Engineer: The target is an MGMT family protein from Bacillota: MEPKNPSEPSFAQRVEEALLQVPPGRVVTYGGLALLAGRPRAARAVGMLMARNPYGELLPCHRVVSASGELSSRSFRQEQARRLRAEGVEVVDFHVDLSRYGWDGRSRS

The starting nanobody, numbered sequentially like the target, is: QVQLVETGGGLVQPGGSLRLSCTASGFTFSLFSMTWYRQAPGKQRELVAVISRGGNNQNYTDSVRGRFTISRDNTKNMVYLQMNSLKPEDTAVYYCNVLSSDSWGQGTQVTVSS

In silico complex, binder last:
């Protein structure tokens, strides 16, 4: 859904912007993206946005995992694992250790 | 309202370079991620490159990675696309846009032909 208010990004645009900022080698949860986008209880809405992503590989959706660190859908989990491993993320049985690879929204200042 | 004016297109030989510019107005430019799309004759418009609002994160389709560079200048409300090693398949009208927006300028024609 695209807003007609040109002075403020929509929630979708804020989610997309946050996703672009997730560095290679790090992951974020759906809830983490919702928090970064300013609606911390909107994890389900983030999931729906990711499911309909029209931008393919240009948005790094492969860096988004569940709250437990589980990789996403069955149809993408092999490719998701391949991309994460290419970035140095350890993936075991389609899970990522969030204590090691979770990204909290901070860049070096 | 959102206005986007693309310039810098032209006719160039294969292997050549062009630099596209996009002047943006009518919105708070620095708050939004920006994109370049292209549309070849008879084809759907396709996303080519994206740049984050701060300019620190960029991504590209595989067909242009390593040849095209997206950049932005938030002080001038400008987005750029440096296009090197151009190929005939890069021939298209190029459009800048705000990520997740349906407001389009007229675009700028790029023609790569011997």
């Amino acid at each position: 859904m695209e807003p007609k208010n040109p002075s403020e990004p929509s929630f979708a645009q804020r989610v997309e912007e946050a996703l672009l900022q997730v560095p290679p080698g790090r992951v974020v949860t759906y809830g983490g993206l919702a928090l970064l986008a300013g609606r911390p209880r909107a994890a389900r809405a983030v999931g729906m946005l990711m499911a309909r992503n029209p931008y393919g590989e240009l948005l790094p959706c492969h860096r988004v995992v569940s709250a437990s660190g589980e990789l996403s859908s069955r149809s993408f989990r092999q490719e998701q694992a391949r991309r994460l491993r290419a970035e140095g993320v350890e993936v075991v049985d389609f899970h990522v250790d969030l204590s090691r690879y979770g990204w909290d929204g901070r860049s070096r200042s | 309202q959102v206005q986007l004016v693309e310039t810098g297109g032209g006719l160039v030989q294969p292997g050549g370079s062009l630099r596209l510019s996009c002047t943006a107005s009518g919105f708070t430019f620095s708050l939004f991620s920006m994109t370049w799309y292209r549309q070849a004759p008879g084809k759907q418009r396709e996303l080519v490159a994206v740049i984050s609002r701060g300019g620190n994160n960029q991504n590209y389709t595989d067909s242009v990675r390593g040849r095209f560079t997206i950049s932005r200048d938030n002080t001038k409300n400008m987005v750029y696309l440096q296009m090197n090693s151009l190929k005939p398949e890069d021939t298209a009208v190029y459009y800048c846009n705000v990520l997740s927006s349906d407001s389009w300028g007229q675009g700028t024609q790029v023609t790569v032909s011997s």

Analyst: Every structure and binding effect here is predicted, and none is measured.

Engineer: Take T28W, S52K and S100Y. The binder's T28 makes a backbone hydrogen bond with target P6, S52 grazes E17 and L20, and S100, in CDR3, hydrogen-bonds to E16 and Y55.

Analyst: This design is predicted to bind far more weakly than the start, and has no reliable pose. Three larger side chains may overcrowd the interface.

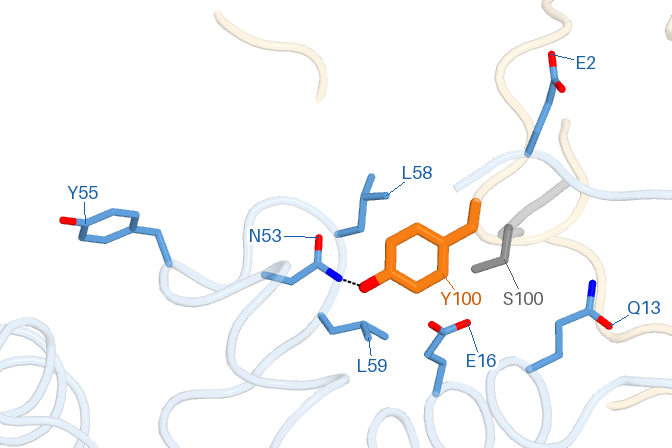
S100Y near target E16 and Y55, with the old side chain gray, the new one orange and target residues blue. The close-ups each come from a single predicted structure, whose polar contacts are dashed; the discussion ignores those that don't recur across predictions.

Engineer: What about S33N, R53H and L99K? S33 and R53 hydrogen-bond to target E17, while L99 lies against E16 and Y55 and bonds to Q13 through its backbone.

Analyst: It ranks lower, and the pose shifts. N33 bonds to target Q13 and E16, and H53 to E17, but K99 hardly reaches anything. Losing leucine's nonpolar packing may outweigh the new bonds.

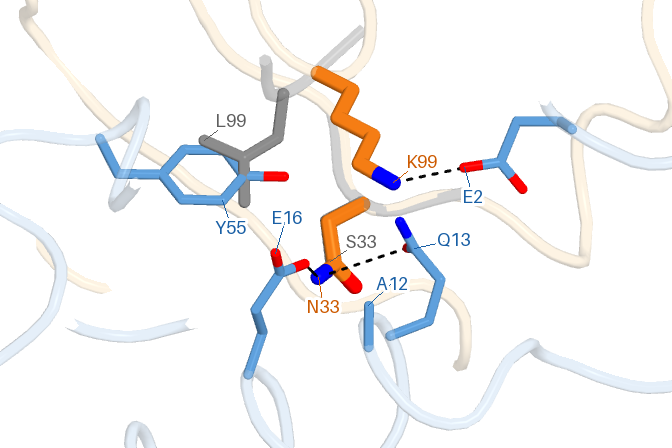
L99K and S33N near target Q13, E16 and Y55, with the old binder laid onto the new pose.

Engineer: And F32R, N57G and S100E? F32, in CDR1, covers target P6, E8, P9 and Q13; N57 rests on L20; S100 bonds to E16 and Y55.

Analyst: They are expected to hurt badly. The binder moves, and R32 and E100 bond to target Q13. Likely costs are the lost ring packing and an acid placed near target E16.

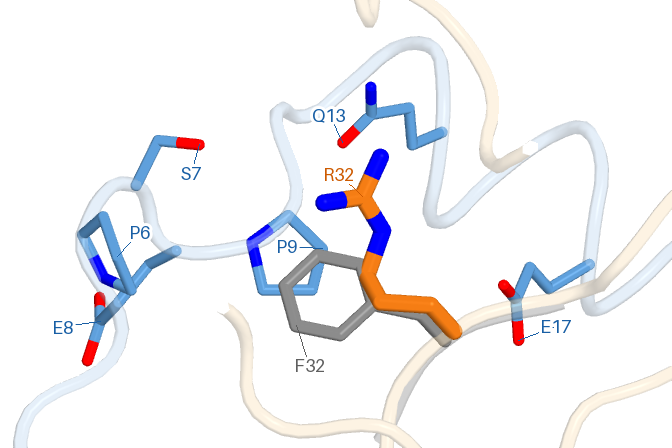
F32R near target E8, P9 and Q13.

Engineer: How do F32I, S33D and S101G fare? F32 covers the target's P9 region, S33 bonds to E17, and S101 has no lasting contact.

Analyst: Predicted binding is far worse, with no dependable pose. Aspartate may be repelled by target E16 and E17.

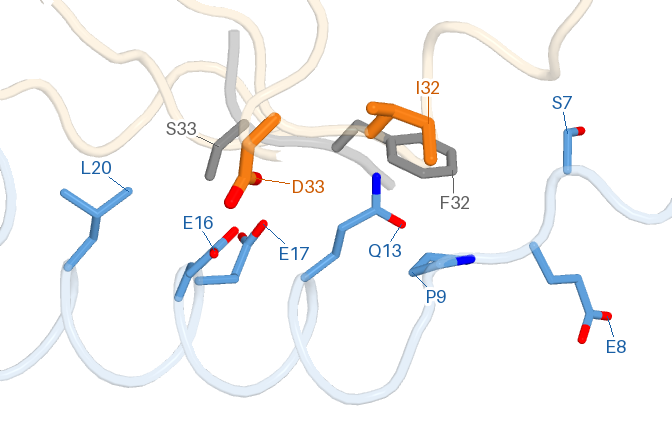
F32I and S33D near target P9, E16 and E17.

Engineer: Consider T28Y, S100K and D102E. T28 bonds to target P6, S100 to E16 and Y55, and D102 brushes E2.

Analyst: The design is predicted to bind worse. Y28 bonds to target S7 instead, E102 finds no steady partner, and K100 only skims P54. A positive charge apparently cannot replace serine's short-range hydrogen bonds.

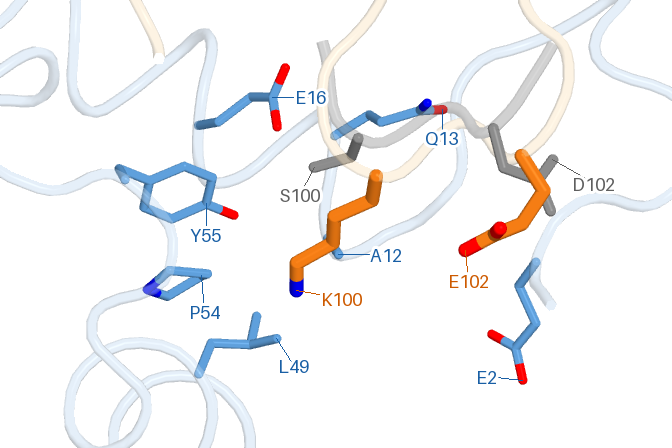
S100K and D102E near target E2, E16 and Y55.

Engineer: What of G26Y, F27H and L99W? G26 grazes target P6, F27 leans on it, and L99 meets Q13, E16 and Y55.

Analyst: These are predicted to impair binding. W99 adds contact with target L59, but Y26 and H27 hold nothing, and binder S100 loses its backbone bond to Y55. Tryptophan may be nudging its neighbor aside.

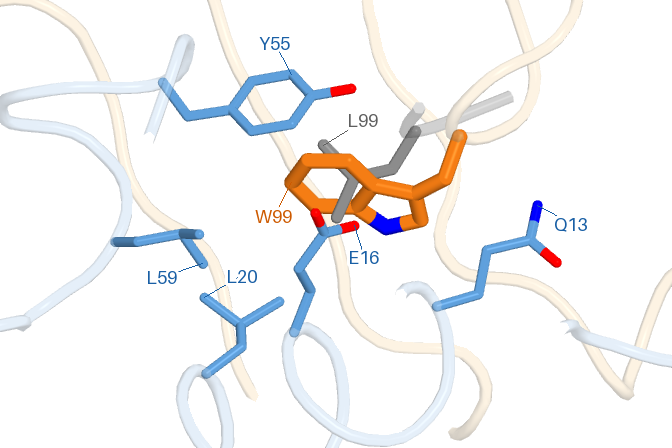
L99W near target E16, Y55 and L59.

Engineer: Take F32H, R53S and N57V. F32 covers the target's P9 region, R53 in CDR2 lies against E17 and makes a backbone bond to it, and N57 touches L20.

Analyst: This design is predicted to bind more tightly and becomes the running best. H32 keeps target E8 and P9, S53 adds a side-chain bond to E17, and V57 meets R108. Binder N56 now bonds to Q21. A short hydroxyl may suit E17 better than a long arginine, though the mutations share the credit.

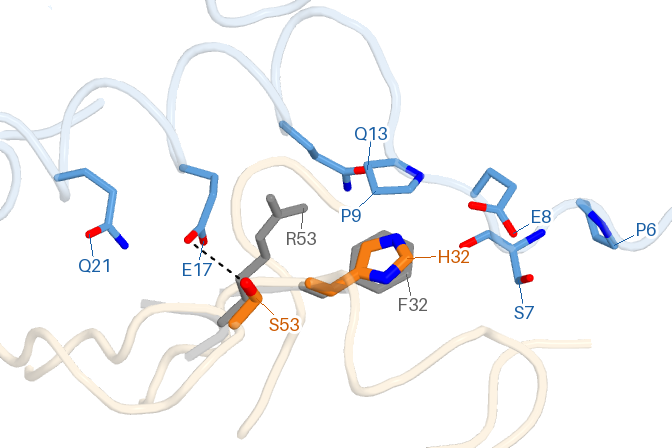
F32H and R53S near target E8, P9 and E17.

Engineer: From there, what about F27Q, S33Y and S52N? F27 now rests on target S7, while S33 and S52 lightly touch E17 and L20.

Analyst: It ranks far below the running best, without a trustworthy pose. Light contact need not mean spare room, and tyrosine may not fit against the target helix.

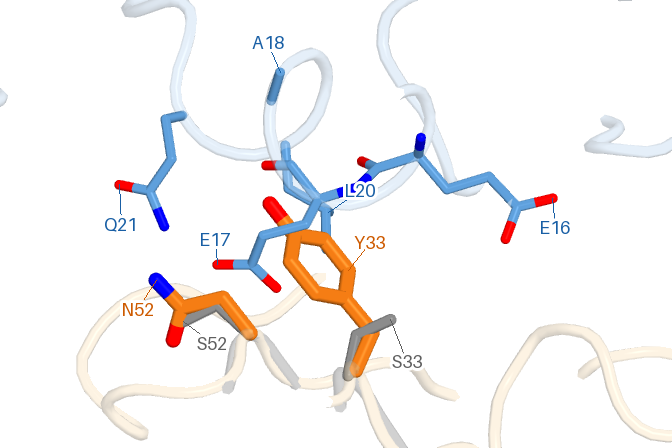
S33Y and S52N near target E17 and L20, laid onto the earlier design's pose.

Engineer: And H32L, S53R and N56Q? H32 contacts target E8 and P9, S53 bonds to E17, and N56 to Q21.

Analyst: Expect them to hurt. L32 trades target E8 for Q13, R53 lacks serine's side-chain bond, and Q56 loses Q21. These polar contacts probably depend on side-chain length.

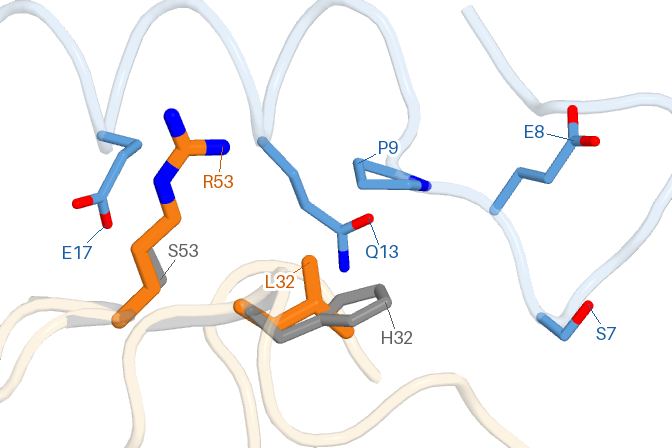
H32L and S53R near target E8, P9 and E17.

Engineer: How about L31S, S33A and S101G? L31 sits against target P9, S33 grazes E17 and L20, and S101 has no steady partner.

Analyst: They are predicted to improve binding, giving a new running best. S31 keeps target P9, A33 still touches lightly, and G101 brushes Q13. Binder V50 regains L58, while L47 and L99 leave Y55. Smaller residues may let the loops settle, but the contacts offer no clear explanation.

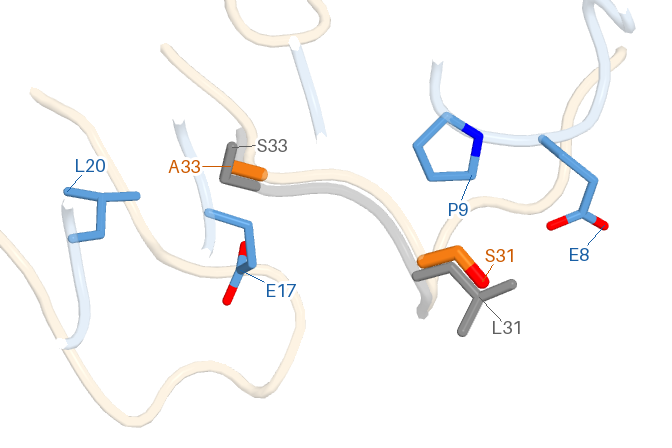
L31S and S33A near target P9, E17 and L20.

Engineer: Consider F27R, A33R and S53T. F27 rests on target S7, A33 skims E17 and L20, and S53 bonds to E17.

Analyst: Much weaker binding is predicted, and the pose is uncertain. Arginine complements the nearby acids in charge, but is probably too large for position 33.

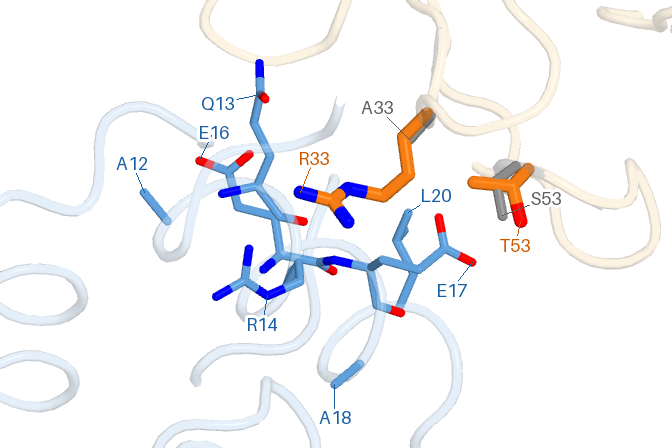
A33R and S53T near target E16 and E17, laid onto the earlier design's pose.

Engineer: What do S31Y, S53N and L99Y do? S31 touches target P9, S53 bonds to E17, and L99 bonds to Q13 and contacts E16 and L59.

Analyst: The design ranks far lower. Y31 gains target E8 and Y99 gains Y55, but the Q13 bond and the side-chain bond to E17 disappear. So do binder T28's bonds to S7 and E8, perhaps because Y31 displaces CDR1.

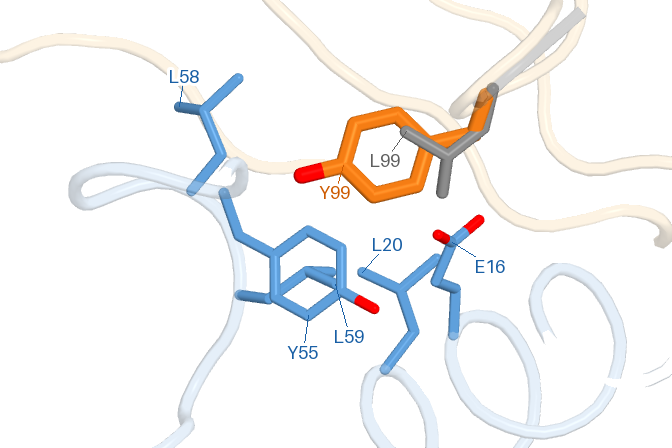
L99Y near target E16, Y55 and L59.

Engineer: And F27Y, S31I and N59F? F27 meets target S7, S31 meets P9, and N59 in CDR2 bonds to the backbone of E57 and L58.

Analyst: They are expected to hurt considerably. F59 lies against target L20, L58 and P60, but its ring cannot supply those hydrogen bonds. I31 keeps P9, Y27 loosens, and binder T28 again loses its bonds. Added packing seems a poor exchange for these polar anchors.

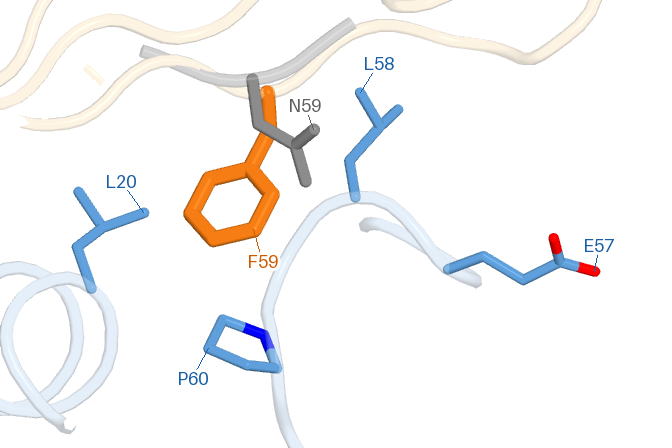
N59F near target L20, E57, L58 and P60.

Engineer: Take V50Q, S52R and S100W. V50 nestles against target L20 and L58, S52 grazes E17, L20 and Q21, and S100 bonds to E16.

Analyst: This is predicted to bind far worse, and no convincing pose emerges. Glutamine likely suits the two leucines poorly, and the other mutations add considerable bulk.

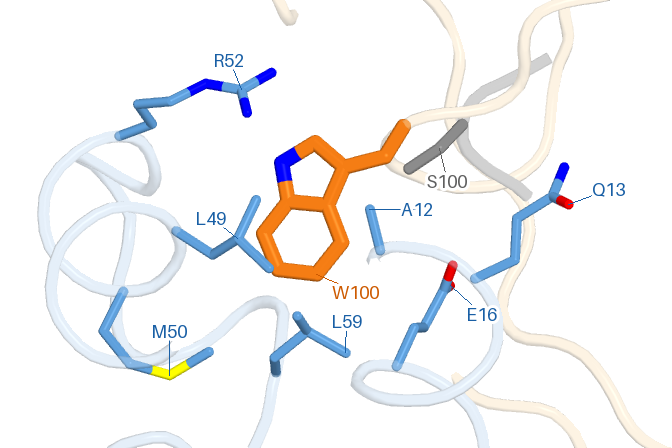
S100W near target Q13, E16 and L59.

Engineer: What about S31H, S53Y and G101K? S31 touches target P9, S53 bonds to E17, and G101 brushes Q13.

Analyst: They are predicted to impair binding severely. With no reliable pose, crowding at these three small residues is only a guess.

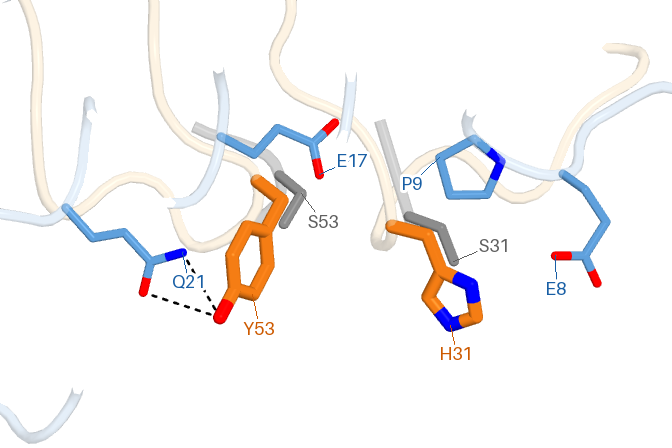
S31H and S53Y near target P9, E17 and Q21.

Engineer: How do H32L, A33K and G101L compare? H32 contacts target E8 and P9, A33 skims E17 and L20, and G101 brushes Q13.

Analyst: The design ranks far lower, again without a clear placement. Lysine, like arginine, may be too long for position 33.

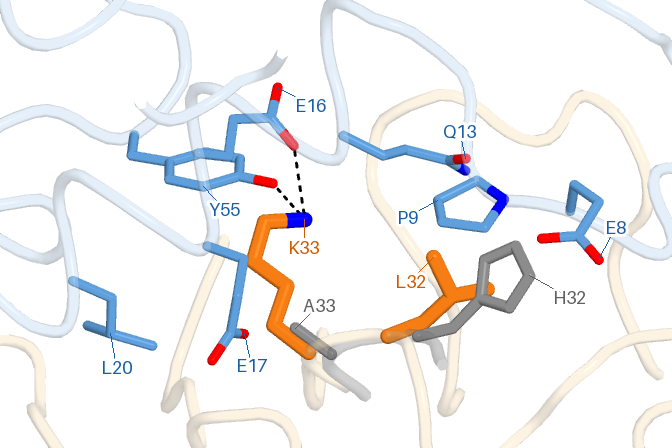
H32L and A33K near target P9, E16 and E17.

Engineer: And G26F, A33H and S52N? G26 grazes target P6, while A33 and S52 lightly touch E17 and L20.

Analyst: Binding is predicted to be far weaker. F26 only skims target S7, H33 bonds to E16, and N52 contacts L20. However, binder N56 loses its bond to Q21, and L99 its bond to Q13. Filling this space may push neighbors off their partners.

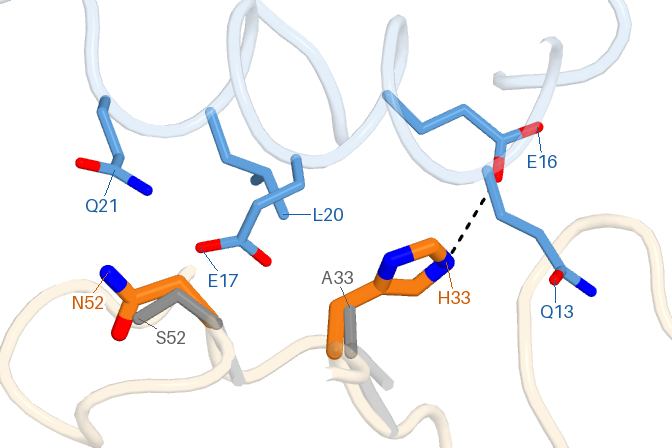
A33H and S52N near target E16, E17 and L20.

Engineer: Which design is best overall?

Analyst: The one carrying L31S, F32H, S33A, R53S, N57V and S101G, predicted to bind far better than the start, with a confidently modelled interface: QVQLVETGGGLVQPGGSLRLSCTASGFTFSSHAMTWYRQAPGKQRELVAVISSGGNVQNYTDSVRGRFTISRDNTKNMVYLQMNSLKPEDTAVYYCNVLSGDSWGQGTQVTVSS

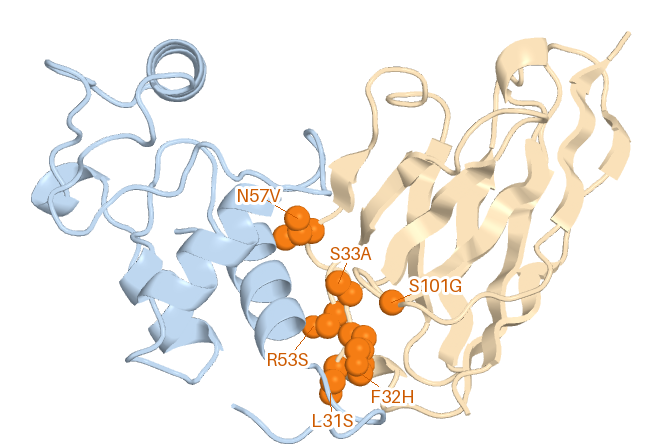
The final complex, with the target pale blue, the binder pale orange and side chains that differ from the start as orange spheres.

Engineer: What does this target want from a binder?

Analyst: The predictions favor short polar side chains as anchors: binder T28 for target S7 and E8, S53 for E17, N56 for Q21, N59 for the backbone of E57 and L58, and S100 for E16. They favor modest nonpolar residues around the target's leucines: binder L47 and V50 at L58, V50 and V57 at L20, and L99 at L59, with its backbone bonded to Q13. In CDR1, F27 and H32 provide rings against the target's S7 to P9 stretch.

Keep binder positions 31, 33 and 52 small, and avoid bulk or charge at 33, 99 and 100, even with target acids nearby. Extra contacts often come at the expense of existing hydrogen bonds. Since every design changes several residues together, each single-position preference remains an inference.